A protein surface that mixes acids and bases with only a few greasy side chains poses an awkward problem: a partner has to pay for stripping water from charged groups while finding enough to pack against. Such a surface, much of it loop, was offered by a bacterial DUF2442 domain-containing protein, and the binder was an antibody Fv. Nothing was measured at the bench; all structures and effects on binding are a model's predictions.

Target sequence: MNPRVKDVKPNQDYTITLTFDNNEVKIFDMKPYLNKGIFEELNDINLFNTVKPFLGSIQWKNGQDLCPDTLYLDSKSLTKVSS

Starting Fv: VH: EVQLQESGPSLVKPSQTLSLTCSVTGDSVTSYLWSWIRKFPGNKLEYMGYIDFDGDTHYHPSLKSRISITRDTSKNQYYLQLNSVTTEDTATYYCASEDDLVWGAGTTVTVSS VL: DIVLTQSPATLSVTPGDSVSLSCRASQSVEFDLHWYQQKSHESPRLLIKYASTRASGIPSRFSGSGSGTDFTLSINSVETEDFGMYFCQQSLYEIDTFGGGTKLEIK

Predicted complex (target, then binder):
């Protein structure tokens, strides 16, 4: 099972900074999702900024969420784990 | 799609500095992590180090005294310098995107007098 | 340093056989283990990322499994183009490490 999200920070450019439970920090780009169905509302930056950690993934105030595996596998690394 | 291409000399004399360039298209060298990897004769791979989005560098401990990774954001390129080379530095050198797991085509460098 | 040990070193098979290649890490790398194919004079070709996710364009006969310290690459019904070298890579810890490789060759 891939690492799960324990913290999230929304960014002004519609990316989100994710901290995973193995302490990796990654950045996920939401822009490809903003023209797709329930995610279209997230073009409102005030709604986008409501994102919180939720059950190992993330969720916005109006209930939009993403698969936790998608968040891990499709994010790009900002840090690595010290050995 | 990110693409990487190595360039530089194919022959370097012992004690000289090996200098290679990685040209990146499809993403910015100021984003994420960009690495250098080499493959020795005999197929052993060694991760040499990377430069992160802030420009900080992280090197394999065995190379720290001789290696430098730098970048030029205006050209969207990053560079490898390896000082004081010996014949043991003969290898195929690759640049790579750490997160996309995409490698360049590789450039073979021979260290010989 | 995280040591990745690949076994077997060489695997001789007939096209149509199914095979499994092993990569064992000296300590847990969680899911941050990737598999590559490399043929002579080519750059490595990513097959599997993060233990089990096939890279774009990779045939379904390739699959990956495992987590922590024990990882397997499986090839169901080997085809003639599959012969070559296979490497694993861990990317969890600050300096990535690679396995020594498994050569898949025709019997």

Numbering is sequential along each chain. Antibody residues are labelled heavy or light, and unlabelled ones belong to the target. The starting design, the first lead, could not be placed on the target with confidence.

Light Y50W + Y93D gave a loss in predicted affinity. One substitution enlarged a ring in CDR-L2 and the other swapped a CDR-L3 ring for an acid. Neither parent nor mutant docked convincingly, so no contact explained the loss.

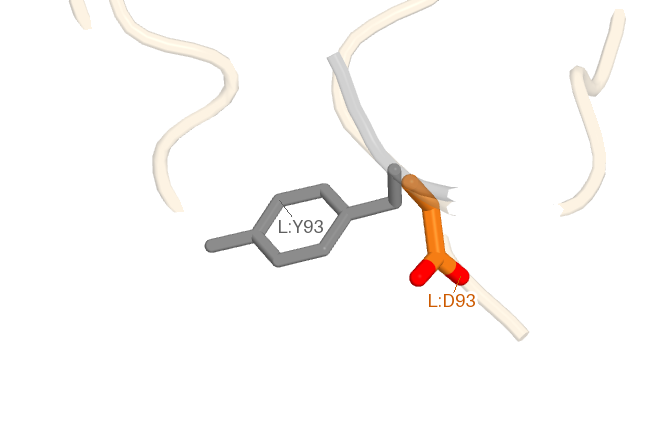
Light Y93D, with the old binder laid onto the new pose and no target residue near enough to draw; close-ups show old side chains in gray, new ones in orange and target residues in blue. These views use one predicted model apiece and draw its polar contacts as dashes; the text goes by what most predictions agree on, which may be fewer bonds.

The model suggested that light D32E + S91I left affinity lower than before. A longer acid in CDR-L1 and a branched hydrocarbon in CDR-L3 still left the binding mode unresolved, and the starting design stayed.

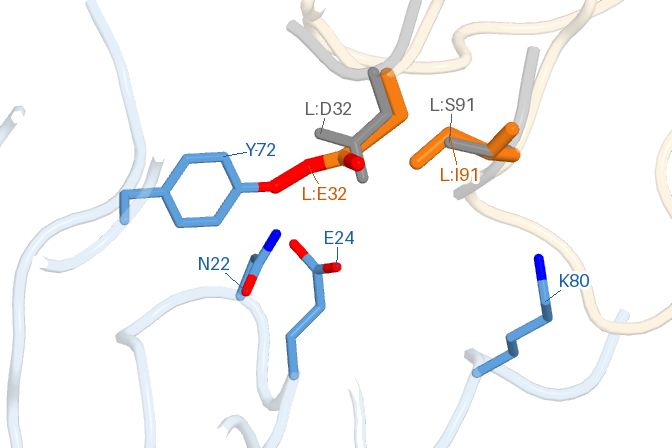
Light D32E + S91I with target Asn22, Glu24, Tyr72 and Lys80.

The computed consequence of heavy D99S + light S91N was strengthened binding, and this mutant became the current lead. A credible pose emerged, with heavy Ser99 of CDR-H3 lying against Lys76 and hydrogen-bonding to the Ser77 backbone. Light Asn91 only grazed Lys80. The serine had more contact, but the credit could not be divided.

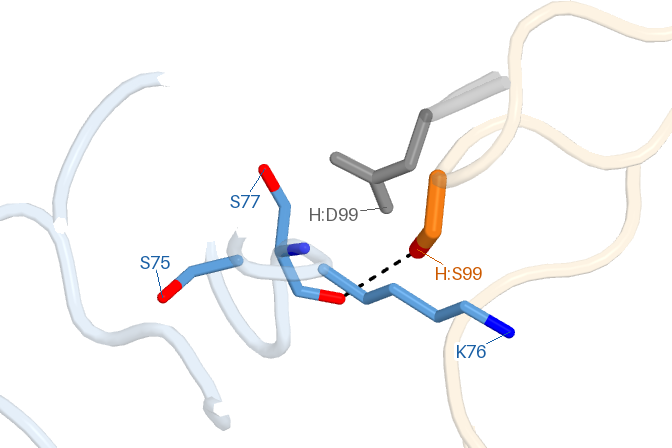
Heavy D99S with target Ser75, Lys76 and Ser77.

Heavy Y32W + Y50F greatly loosened the predicted grip. Heavy Tyr32 in CDR-H1 had rested on Lys76 and heavy Tyr50 in CDR-H2 on Lys80, and the mutant had no reliable pose. Rings suit the hydrocarbon stem of a lysine, but the larger indole may not have fitted, or the heavy Tyr50 hydroxyl may have mattered.

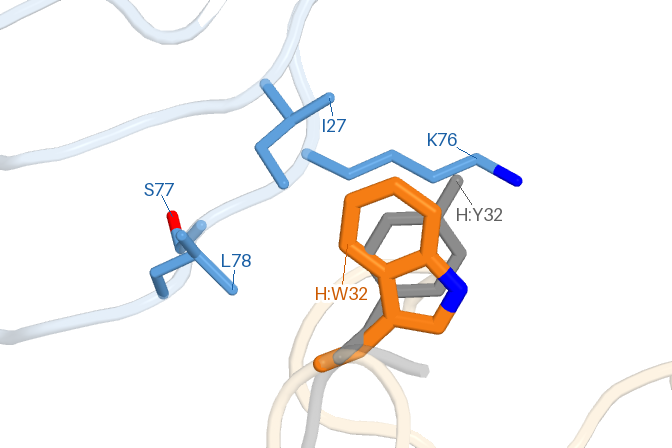
Heavy Y32W with target Ile27, Lys76, Ser77 and Leu78.

What heavy Y32H + light F31L + N91Y + L92R produced in the model was much weaker binding, with no settled pose. The substitutions disturbed heavy Tyr32 on Lys76, light Phe31 on Met1 and Asn2, light Asn91 near Lys80, and light Leu92 against Glu24 and Val81. No single one could be blamed.

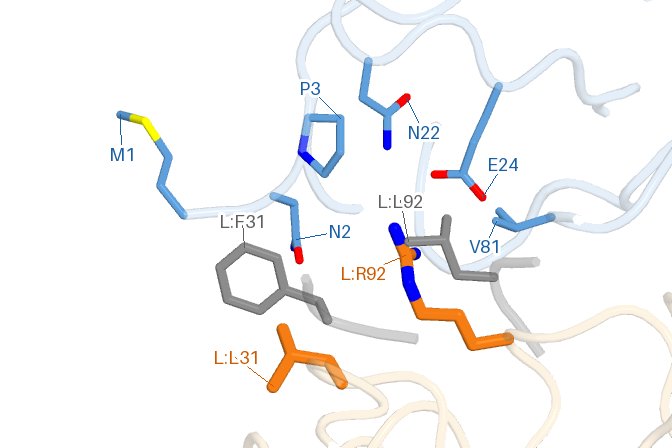
Light L92R + F31L with target Met1, Asn2, Pro3, Asn22, Glu24 and Val81.

With light F31L + K49F in place, the binder was predicted to fall far short of the current lead. Again the ring covering the target's amino terminus was removed, while framework residue light Lys49, at the fringe of Leu73 and Asp74, lost its charge. The pose became uncertain; a phenylalanine would plausibly be a poor neighbour for that aspartate.

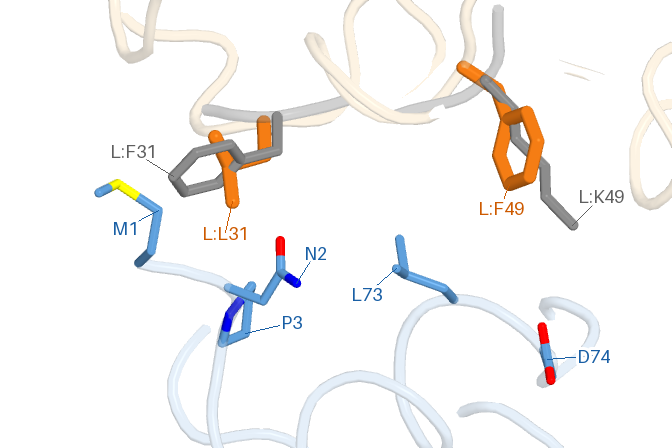
Light F31L + K49F with target Met1, Asn2, Pro3, Leu73 and Asp74.

Light F31R + D32N brought a large gain in predicted affinity and was carried forward. Light Arg31 gave up the contact with Met1 but both packed on Asn2 and hydrogen-bonded to it. Light Asp32 had sat close to Glu24, acid against acid; the asparagine kept its hydrogen bond to Tyr72 and added one to Glu24. Turning repulsion into a bond probably helped, although neither change was tried alone.

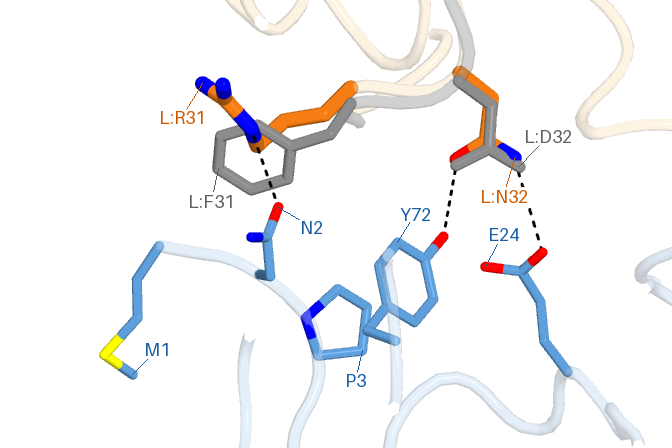
Light F31R + D32N with target Met1, Asn2, Pro3, Glu24 and Tyr72.

According to the model, heavy D27T + light Y93W lowered affinity. Light Trp93 added Ser82 to the tyrosine's contacts with Val81 and Ser83, but heavy Thr27 made no lasting contact where the aspartate had formed a salt bridge with Lys76. The extra packing apparently did not repay the lost ion pair.

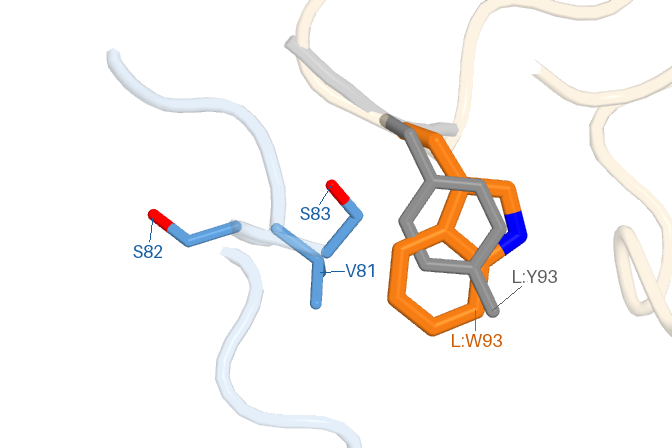
Light Y93W with target Val81, Ser82 and Ser83.

The expected consequence of heavy Y32W + L33F + light K49T + Y50F was severely weakened binding. Bulkier side chains replaced heavy Tyr32, now on Ile27 as well as Lys76, and heavy Leu33, on Ser77 and Leu78. The light chain lost its lysine near Asp74 and the hydroxyl with which light Tyr50 could bond to Lys26. Without a trustworthy pose, crowding and lost polar groups were both possible causes.

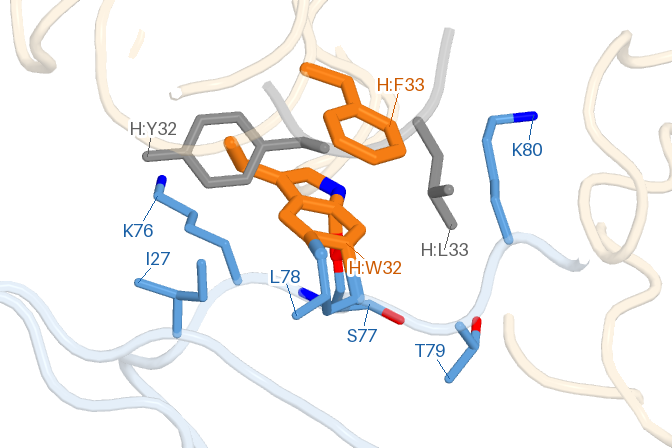
Heavy Y32W + L33F with target Ile27 and the stretch from Lys76 to Lys80.

Heavy Y32F + Y50E + E98L + S99E sharply slackened the modelled grip and left no dependable pose. Lys80 was deprived of both the heavy Tyr50 ring and its salt bridge with heavy Glu98, while both heavy residues packed on Lys76 were altered. Adding acids elsewhere near these lysines evidently did not compensate.

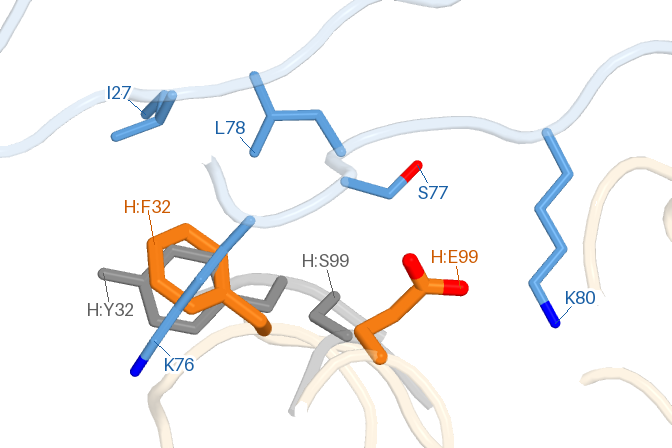
Heavy Y32F + S99E with target Ile27, Lys76, Ser77, Leu78 and Lys80.

Heavy E98Y + light E30L + R31W + L92Y produced far weaker predicted binding, and the docking was again unclear. Besides enlarging light Leu92, it removed the side chains behind three polar links: heavy Glu98 to Lys80, light Glu30 to Asn22 and light Arg31 to Asn2. Hydrophobic bulk seemed a poor replacement.

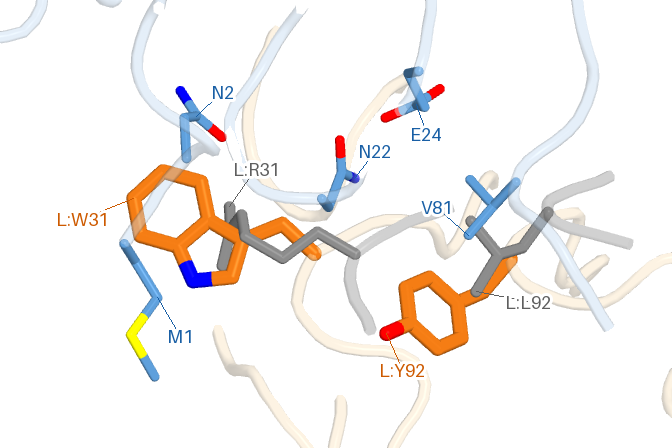
Light L92Y + R31W with target Met1, Asn2, Asn22, Glu24 and Val81.

Carrying heavy L33Y + F53L + light T53Q + D96V, the binder appeared in the model to trail the current lead badly. Heavy Leu33 and heavy Phe53 had both packed on Leu78, light Thr53 had brushed Leu73, and light Asp96 had supplied a second salt bridge to Lys80. No firm pose survived, perhaps because both packing and charge pairing were upset.

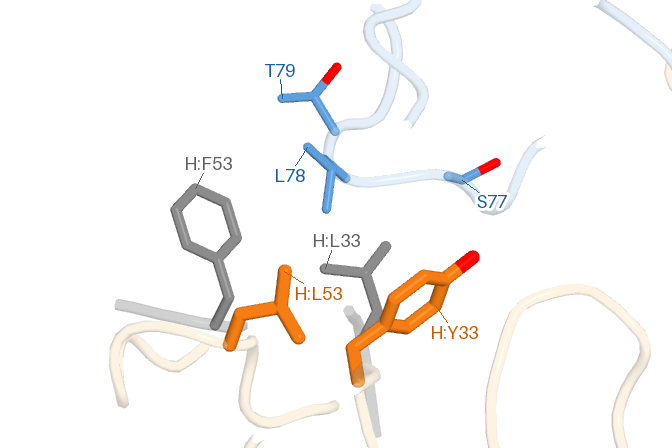
Heavy L33Y + F53L, laid onto the earlier design's pose, with target Ser77, Leu78 and Thr79.

Heavy S99D + D100N caused a large loss of predicted affinity. Heavy Asp99 kept the serine's contacts and added more with Ser77, but heavy Asn100 made only a hydrogen bond to Lys76 where the aspartate had packed and formed a salt bridge. Heavy Leu33 also lost Leu78, and heavy Tyr47 its hydrogen bond to Lys80. The charge seemed not to be transferable to the neighbouring position.

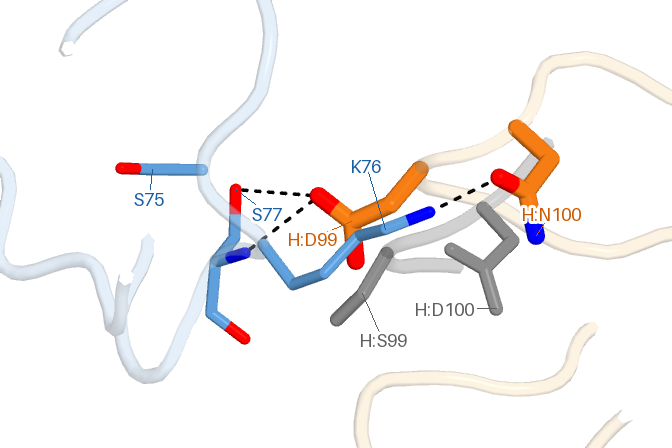
Heavy S99D + D100N with target Ser75, Lys76 and Ser77.

The model put affinity far lower after light Y50L + D96G. Light Leu50 still lay on Tyr72 and Leu73 but could not hydrogen-bond to Lys26, and light Gly96 scarcely reached Lys80, the aspartate's salt-bridge partner. Leaving two lysines less well paired was the likely cost.

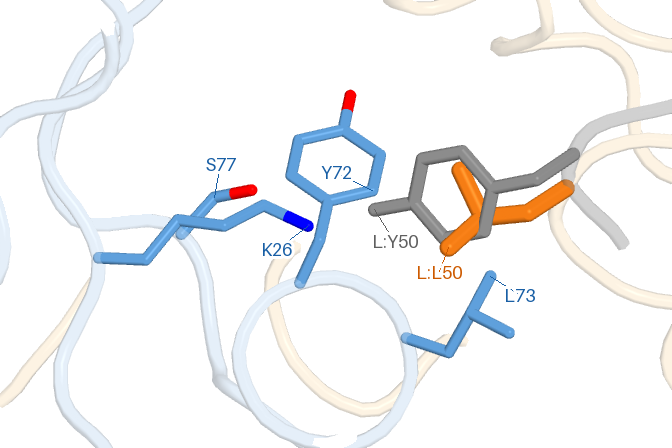
Light Y50L with target Lys26, Tyr72, Leu73 and Ser77.

The predicted result of heavy E98Q + S99M was greatly weakened binding, with no convincing pose. Glutamine kept the shape of heavy Glu98 without its charge for Lys80, while methionine put a long nonpolar chain beside the Ser77 backbone. Either could have been responsible.

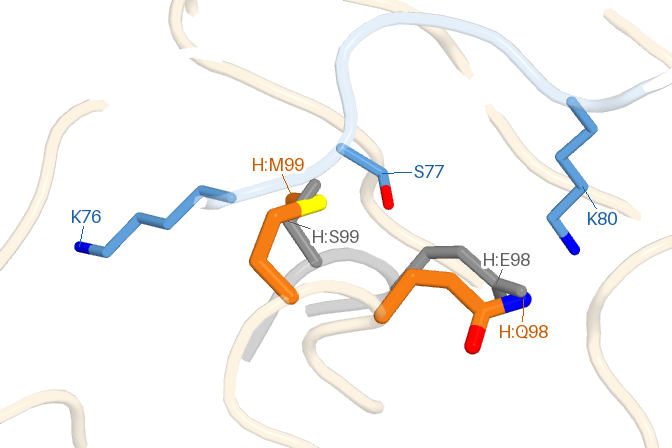
Heavy S99M + E98Q with target Lys76, Ser77 and Lys80.

Heavy Y32F + H58K + light K49R + L92R tightened the predicted grip, and this mutant became the current lead. Light Arg49 formed a salt bridge with Asp74 and a hydrogen bond to the Leu73 backbone, which the lysine had barely reached. Light Arg92 traded the leucine's packing and its backbone bond with Val81 for a hydrogen bond to the Asn22 backbone. Heavy Phe32 packed as the tyrosine had, and heavy position 58 still made no steady contact.

Elsewhere, heavy Leu33 gained Thr79, light Glu94 gained Ser82, and light Tyr93 left Val81 but made a backbone hydrogen bond to Lys80; the heavy Tyr47 bond to Lys80 was lost. The arginines offered the likeliest explanation, though neither was isolated. Heavy Y32F and light L92R had each appeared in a much poorer mutant, showing how little a combined loss says about its parts.

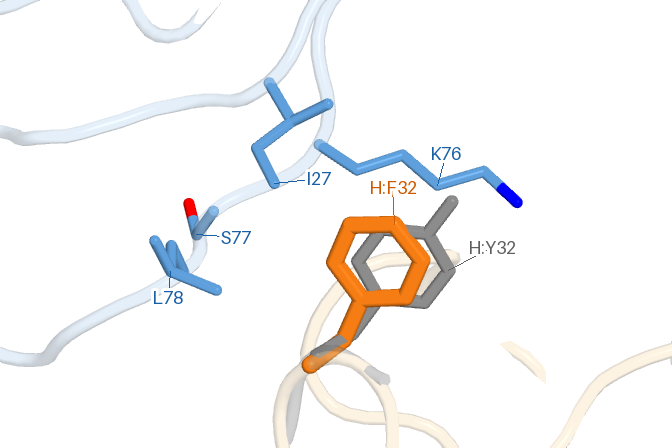
Heavy Y32F with target Ile27, Lys76, Ser77 and Leu78.

That mutant was the best overall, with a confidently modelled interface and far better predicted binding than the start. It carried heavy Y32F + H58K + D99S and light F31R + D32N + K49R + S91N + L92R.

Final Fv: VH: EVQLQESGPSLVKPSQTLSLTCSVTGDSVTSFLWSWIRKFPGNKLEYMGYIDFDGDTKYHPSLKSRISITRDTSKNQYYLQLNSVTTEDTATYYCASESDLVWGAGTTVTVSS VL: DIVLTQSPATLSVTPGDSVSLSCRASQSVERNLHWYQQKSHESPRLLIRYASTRASGIPSRFSGSGSGTDFTLSINSVETEDFGMYFCQQNRYEIDTFGGGTKLEIK

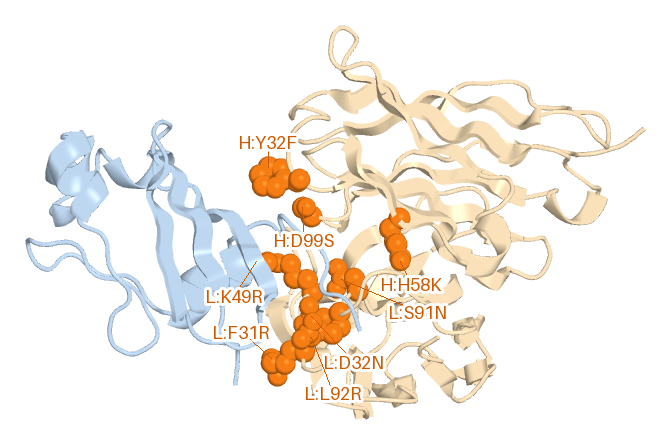
The whole final complex, with the target pale blue, the binder pale orange and side chains that differ from the start as orange spheres.

The predictions favored acids around two target lysines: heavy Asp27 and heavy Asp100 for Lys76, and heavy Glu98 and light Asp96 for Lys80. Every mutant that removed one fared worse, though always alongside other changes. They also favored phenylalanine or tyrosine at heavy 32, a small serine at heavy 99, and heavy Leu33, Tyr50 and Phe53 packed along the loop from Ser77 to Lys80. On the light chain they favored hydrogen-bond donors: Arg31 for the target's Asn2, Asn32 for its Glu24 and Tyr72, Arg49 for its Leu73 and Asp74, Tyr50 for its Lys26, and Arg92 for its Asn22 backbone. They argued against an acid at light 32, bulkier side chains at heavy 32 and 33, and trading paired charges for hydrophobic bulk.